# Mutating a minibinder against an archaeal DUF1850 protein

The target is a DUF1850 domain-containing protein from Archaea.

Target sequence: MAVSLRVYERSLPSGAKKWQQKIIGVIRLDHTVKKFIFGRNEQTKYFIPNINTYTFLDPDEGEFIMGEKGMYKFADTGKNGIALRTNLSFWILNLGPRETMLEKNDLTQMKVGDQLIMRDEMARKEIVLEIIQIY

Starting binder sequence: MLTPKERQERSDDIYRMILEELPNVEVEMLMLVYGVLYTIVDKDTGEMYTLYLEWEQIGKYSRDELRRMMKVKLKRLRKFMQ

Predicted starting complex, target first:
């Protein structure tokens, strides 16, 4: 059992209309990790050495909790809002991806392709966690 | 159950369809254990979209059926991206 999270920094430079993005790290959690706290902390810094420079993130911004049968859940545990943008639903006739704000401390089922978005609107930046592998 | 060859063919088909239906995007295709993940980035806005298709679900349809269904979905995505 494992999950891989690709972590992006995205920014919209002053005067630009196009968001820029770069991968700043990959978080790999194997079956021995029952809970992972994402944020400005040492656990996250192991995977993303410069994570502490993103001061808008709380030390305990959110938690990934490994459930049974490879079912990963995420809880927004910080003071800021986190948006969930689900992958495009091929099997449902929707008009596009759905983006919702997570309820604080509620566990939300995660799927491959889901994006967790933590925005710093004043700095015109966001941190995005993309779920790219679930075993 | 799709064979590895069929998985490759179906994934390549969808990759080409994404580029055909969405002319102003960059696409990354990752074939994973249980499905294929496409990460689609709008070249004008930088907006990032993901599409994940499970092998089990893809295997329920013929190649032609999948193409027809995908074309409809991609046309709707194009309108959303406008």
């Amino acid at each position: 059992m494992a999950v891989s999270l690709r972590v992006y920094e995205r920014s919209l430079p002053s005067g630009a209309k196009k968001w820029q993005q770069k991968i700043i790290g990959v978080i790999r959690l194997d079956h021995t990790v029952k809970k992972f706290i994402f944020g400005r902390n040492e656990q996250t810094k192991y995977f993303i050495p410069n994570i502490n420079t993103y001061t808008f993130l709380d030390p305990d911004e959110g938690e990934f909790i490994m459930g049974e049968k490879g079912m990963y859940k995420f809880a927004d545990t910080g003071k800021n809002g986190i948006a969930l943008r689900t992958n495009l639903s091929f099997w449902i006739l929707n008009l596009g991806p759905r983006e919702t704000m997570l309820e604080k401390n509620d566990l939300t089922q995660m799927k491959v392709g889901d994006q967790l978005i933590m925005r710093d609107e004043m700095a015109r930046k966001e941190i995005v966690l993309e779920i790219i592998q679930i075993y | 159950m799709l064979t590895p060859k069929e998985r490759q063919e179906r994934s390549d088909d969808i990759y080409r369809m994404i580029l055909e239906e969405l002319p102003n995007v960059e696409v990354e295709m990752l074939m994973l254990v249980y499905g294929v993940l496409y990460t689609i980035v709008d070249k004008d806005t930088g907006e990032m979209y993901t599409l994940y298709l499970e092998w089990e679900q893809i295997g329920k349809y013929s190649r032609d059926e999948l193409r027809r269904m995908m074309k409809v979905k991609l046309k709707r995505l194009r309108k959303f991206m406008q």

All structures and binding outcomes here are computed predictions, and none has been checked by experiment.

## Round 1: L37T and K73F

In the starting binder, our first template, L37 on strand 2 rests against target V112 and I132. K73 on helix 3 touches target F90 and L93 and hydrogen bonds to the F90 backbone.

The double mutant is predicted to bind worse and is dropped. F73 trades the hydrogen bond for wider contact with target L88, F90, L93 and L95, while T37 holds no steady contact. Threonine may be too short and polar for its hydrophobic neighbours, though the mutations are not tested separately.

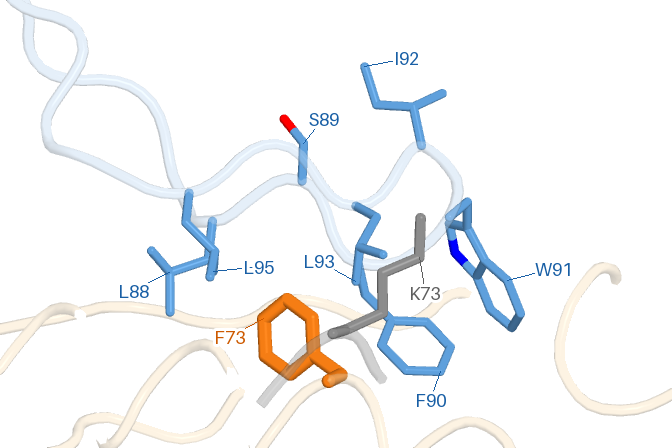
K73F beside target L88, F90, L93 and L95, with the old side chain gray, the new one orange and target residues blue. Dashes in these pictures mark polar contacts in a single prediction; some don't hold up in repeat predictions, and the text doesn't count them.

## Round 2: E28A and R76K

Binder E28 on strand 1 forms a salt bridge with target R6, and R76 on helix 3 grazes target L95.

The modelled interaction gets weaker, so the template stays. A28 cannot form the bridge, and binder L37 loses target I132. K76 keeps its charge and remains peripheral, making the missing bridge the likelier cause.

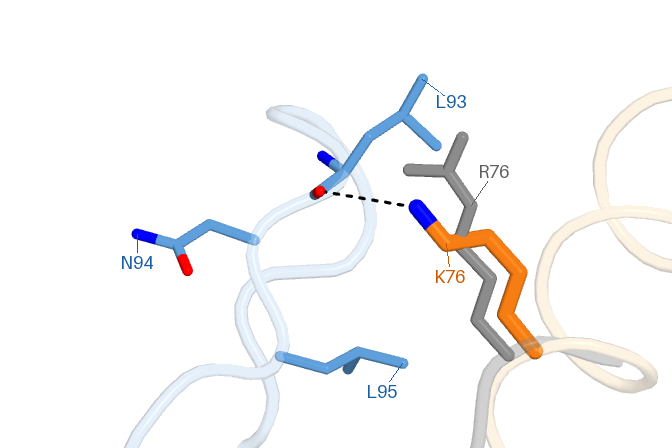
R76K near target L93, N94 and L95.

## Round 3: D44E and L53Y

Binder loop residue D44 brushes target K17 and K18, while L53 on strand 3 lies against target F90.

Predicted binding is essentially unchanged, and neither mutation is kept. E44 is as loosely engaged as D44. Y53 has no steady target contact, which suggests that this particular contact with F90 is dispensable.

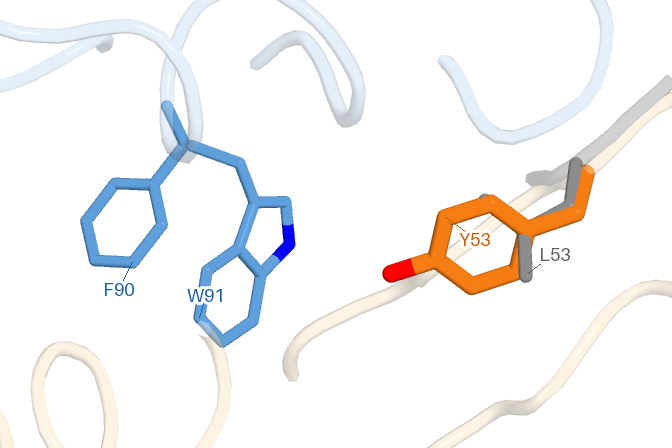
L53Y near target F90 and W91.

## Round 4: V33M and G46T

Binder loop residue V33 only just reaches target Y135. G46 on strand 3 hydrogen bonds through its backbone to target R10.

This pair is inferior by the score and is discarded. M33 gains contact with Y135, and T46 keeps the R10 bond while touching target W19. However, the backbone bonds from binder K43 and T45 to target K18 and W19 disappear. A side chain at 46 may push the neighbouring loop out of place.

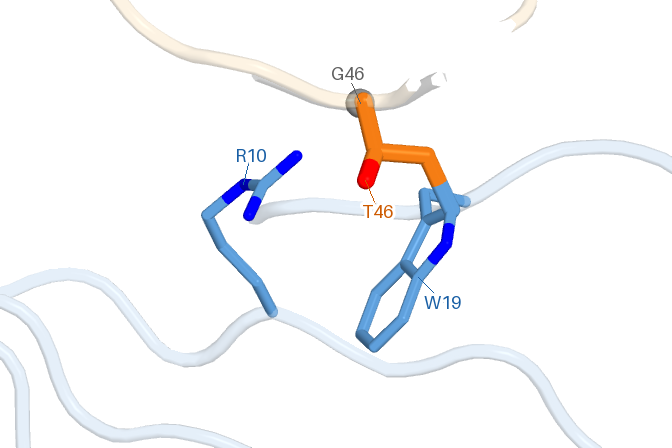
G46T with target R10 and W19, the old binder laid onto the new pose.

## Round 5: T39I and M70F

On binder strand 2, T39 hydrogen bonds to target E130. On helix 3, M70 contacts target F90.

Predicted binding is improved, and this becomes the template. I39 leans on E130 without the hydrogen bond, and F70 keeps the F90 contact. Binder L32 picks up target I132, while L51 shifts from target L88 to F90. Isoleucine suits strands and aromatic rings fit well together, so either mutation could be helping.

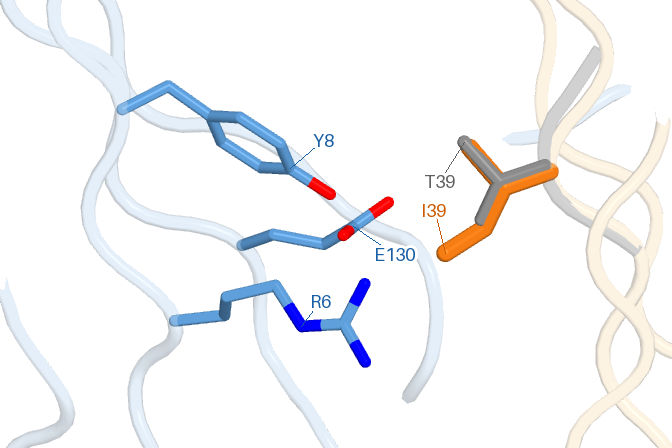
T39I among target R6, Y8 and E130.

## Round 6: K43F and Y52M

Binder loop residue K43 makes a backbone hydrogen bond to target K18, and Y52 on strand 3 covers target V112.

The mutant is predicted to bind far worse and is set aside. The model cannot place it reliably on the target, so there are no contacts to interpret. Losing the tyrosine ring or putting a hydrophobic residue in the loop could be responsible.

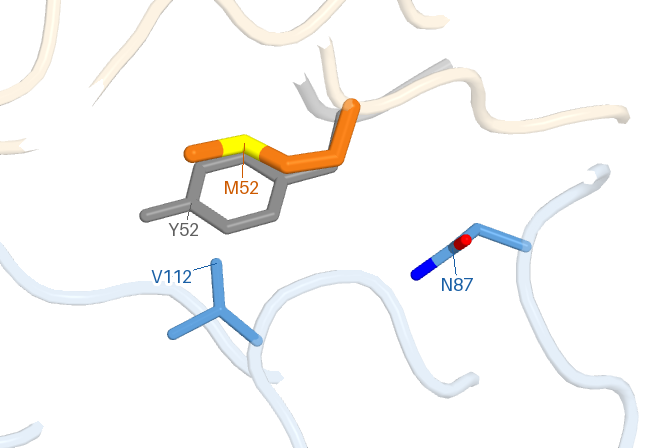
Y52M with target N87 and V112.

## Round 7: G46S and Y49R

Both sites are on binder strand 3, where the G46 backbone bonds to target R10 and Y49 touches target L88 and P97.

Predicted binding is sharply reduced, leaving the template as it is. S46 adds a hydrogen bond to the backbone of target W19, but binder T45 loses its own, as in round 4. R49 keeps L88 but sits near target R98. Charge repulsion and a disturbed loop probably both contribute.

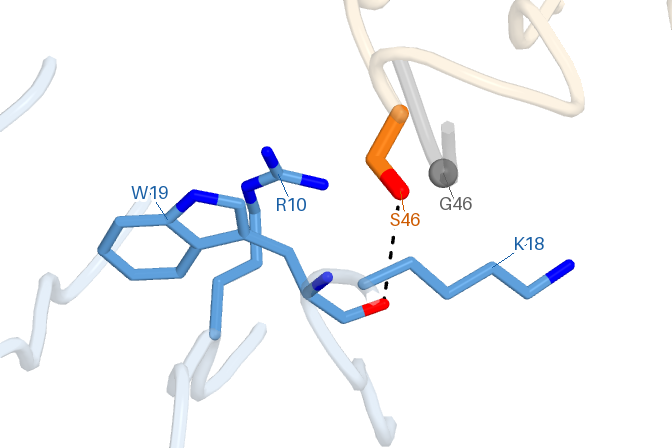
G46S next to target R10, K18 and W19.

## Round 8: K73F and R76E

On binder helix 3, K73 touches target F90 and L93 and bonds to the F90 backbone. R76 now rests on L93.

The modelled interaction gets stronger, and both mutations enter the template. F73 again spans target L88, F90, L93 and L95, while E76 only skims L95. A large nonpolar ring plausibly suits this patch better than lysine. That points to L37T as the liability in round 1, although the template differs and R76E may contribute here.

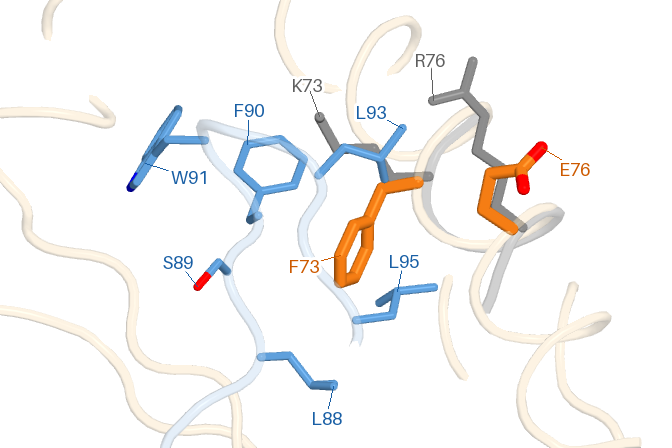
K73F and R76E facing target L88, F90, L93 and L95.

## Round 9: Y49E and F73M

Binder Y49 contacts target L88 and R98, and F73 fills the hydrophobic patch around target F90.

The result is inferior by the score, so the template stands. E49 forms salt bridges with target R85 and R98, but M73 merely grazes S89 and F90. Binder M48 also loses its contacts with target R10, Q21 and R98. The new charge pairs apparently cannot repay these losses.

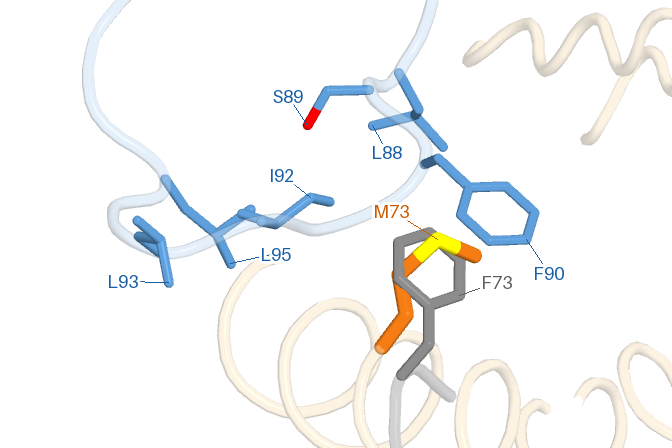
F73M beside target L88, F90, L93 and L95.

## Round 10: L51M and Q57M

Binder L51 on strand 3 lightly touches target N87, L88 and F90. Q57 on helix 2 lies against target W91.

Predicted binding hardly moves, and the template is retained. Each methionine reproduces the old contacts, so the extra nonpolar character at 57 seems to offer little.

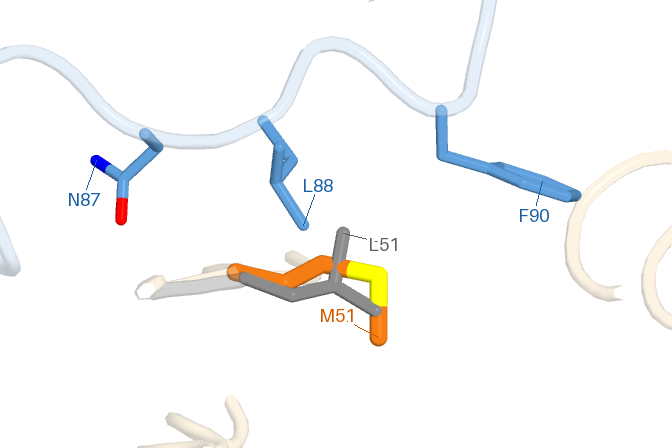
L51M near target N87, L88 and F90.

## Round 11: Y34R and M48Y

Binder loop residue Y34 rests on target Y135. M48 on strand 3 contacts target Y8, R10 and Q21, and its backbone bonds to R98.

The modelled interaction gets much weaker, and the pair is dropped. R34 scarcely reaches Y135. Y48 keeps R10 and gains target Q115 but loses the rest, and binder L37 and I39 shed contacts too. A rigid ring may fit poorly where methionine could bend, with the loss of the Y34 ring possibly adding to the cost.

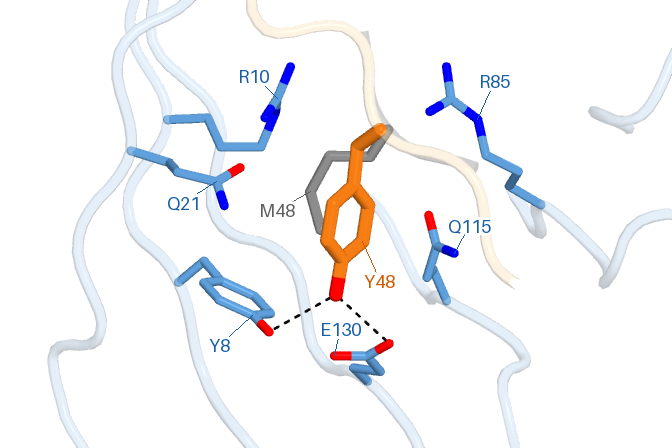
M48Y among target Y8, R10, Q21 and Q115.

## Round 12: L32D and M69E

Binder loop residue L32 touches target I132, and M69 on helix 3 touches target F90 and W91.

This version is predicted to bind better and takes over as the template. D32 contacts target Q133 and I134 and hydrogen bonds to the I134 backbone. Binder M31 and V33 gain backbone bonds to Q133 and I134 respectively, and Y34 settles against I134. E69 keeps only F90. The likely benefit is that the loop now fastens onto the target's last strand, though M69E is not separated out.

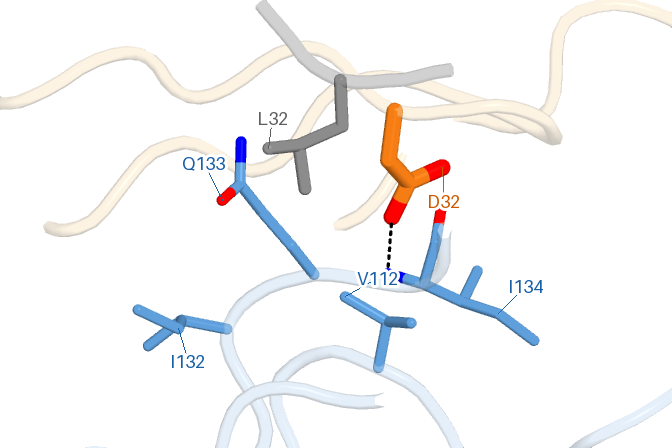
L32D alongside target I132, Q133 and I134.

## Round 13: M48L and Y52A

On binder strand 3, M48 contacts target Y8 and R10, and Y52 covers target V112.

Predicted binding is reduced, so neither mutation is kept. L48 preserves both contacts, whereas A52 is too small to do more than brush V112. Binder I39 and F73 also lose target E130 and L88 respectively. The missing tyrosine is the likelier cause, which would fit round 6.

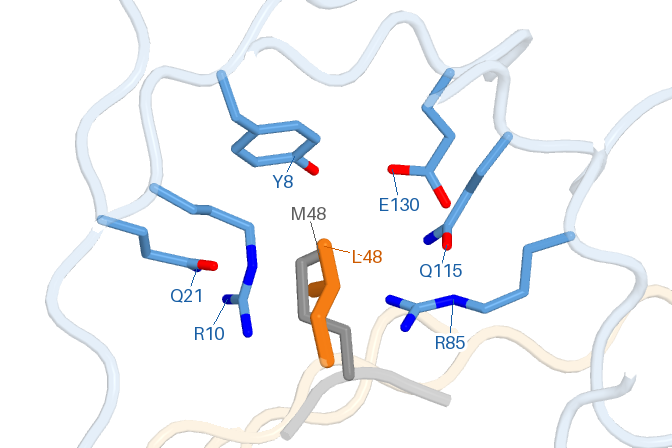
M48L with target Y8 and R10.

## Round 14: D32L and L66F

Binder D32 touches target Q133 and bonds to the I134 backbone. L66 on helix 3 contacts target F90.

The mutant scores as inferior to the template and is discarded. F66 adds target W91, but L32 returns to I132, and the backbone bonds made by binder M31 and V33 vanish. This mirrors round 12 and supports the idea that aspartate organizes the loop.

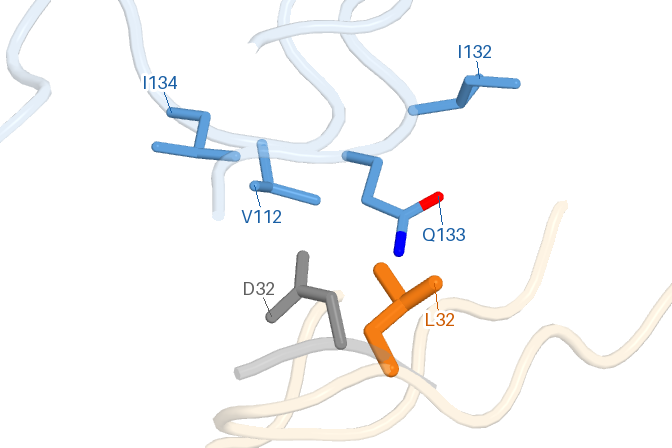
D32L alongside target I132, Q133 and I134.

## Round 15: E28S and Y34L

Binder E28 pairs with target R6, and Y34 rests against target I134.

Predicted binding falls steeply, and the template stays. Neither S28 nor L34 holds a steady contact, and binder M31 and D32 lose their hydrogen bonds to the target's last strand. The salt bridge and the ring may brace this segment from either end.

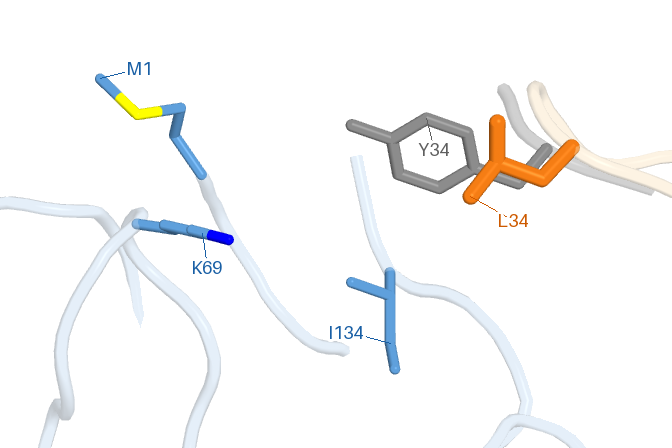
Y34L near target M1, K69 and I134.

## Round 16: E28P and F73L

Binder E28 supplies the salt bridge to target R6, while F73 reaches target L88, F90, L93 and L95.

This pair is far inferior by the score and is not kept. P28 loses the bridge, and binder L30, M31 and D32 lose contacts nearby, perhaps because proline distorts the strand. L73 reaches only F90, so like methionine it seems unable to cover the whole patch.

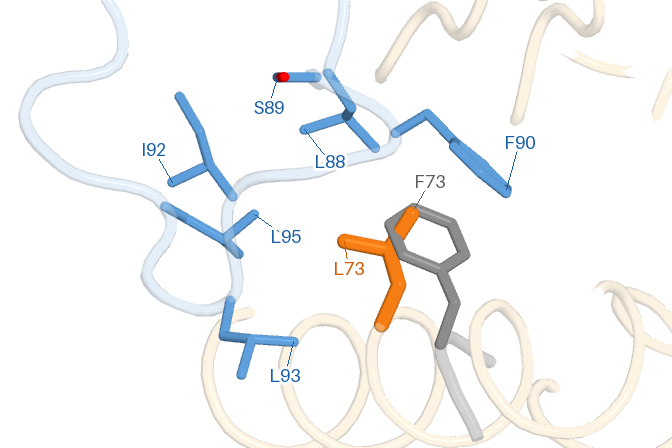
F73L beside target L88, F90, L93 and L95.

## Round 17: E69R and F80M

On binder helix 3, E69 touches target F90 and F80 touches target L95.

The modelled interaction is about the same, so the template is unchanged. R69 and M80 keep those contacts, suggesting that neither the sign of the charge at 69 nor the ring at 80 matters much.

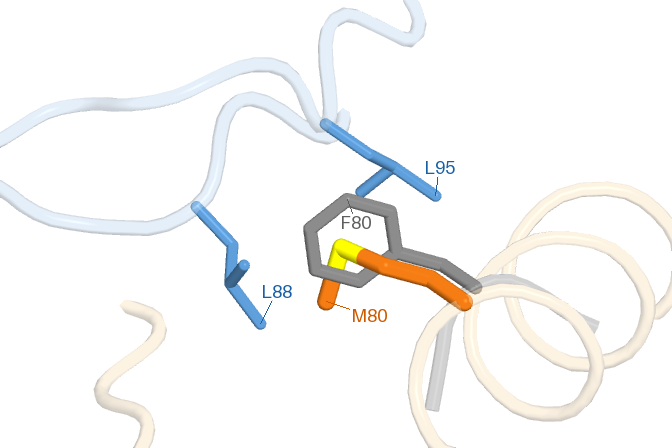
F80M near target L88 and L95.

## The final design

The best design is the template from round 12, carrying L32D, T39I, M69E, M70F, K73F and R76E. It is predicted to bind far better than the starting binder, and its interface is modelled with confidence.

Final binder sequence: MLTPKERQERSDDIYRMILEELPNVEVEMLMDVYGVLYIIVDKDTGEMYTLYLEWEQIGKYSRDELRREFKVFLKELRKFMQ

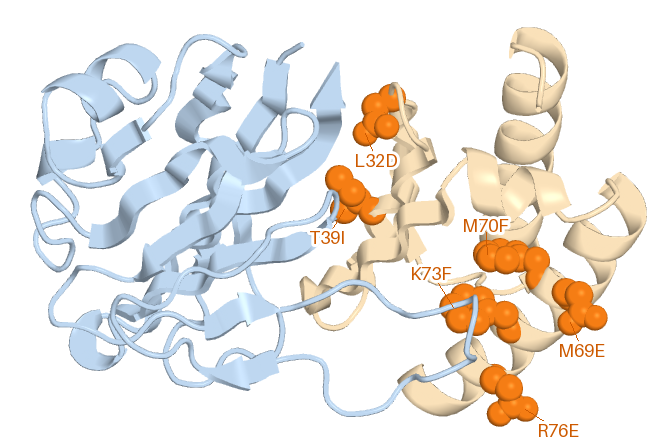
The final complex, with the target pale blue, the binder pale orange and side chains that differ from the start as orange spheres.

## What this target wants

Because mutations came in pairs, these preferences are inferences. The predictions favor broad hydrophobic cover over target L88, F90, L93 and L95, with phenylalanine at binder 73 and the retained F70 beside F90. They also favor L37 and Y52 against target V112, a flexible M48 against target Y8 and R10, and I39 against target E130.

The favored polar contacts are specific: binder E28 paired with target R6, and D32 holding the backbone of target I134, with Y34 alongside. Backbone bonds from binder T50 to target L88 and from T45 to target W19 complete the interface, and glycine at 46 appears to protect the latter.

The predictions disfavor shrinking binder 37, 52 or 73, removing the acid at 28 or the ring at 34, and adding a side chain at 46, a ring at 48 or a positive charge at 49. Binder positions 44, 51, 53, 57, 69 and 80 look more tolerant of the substitutions tried.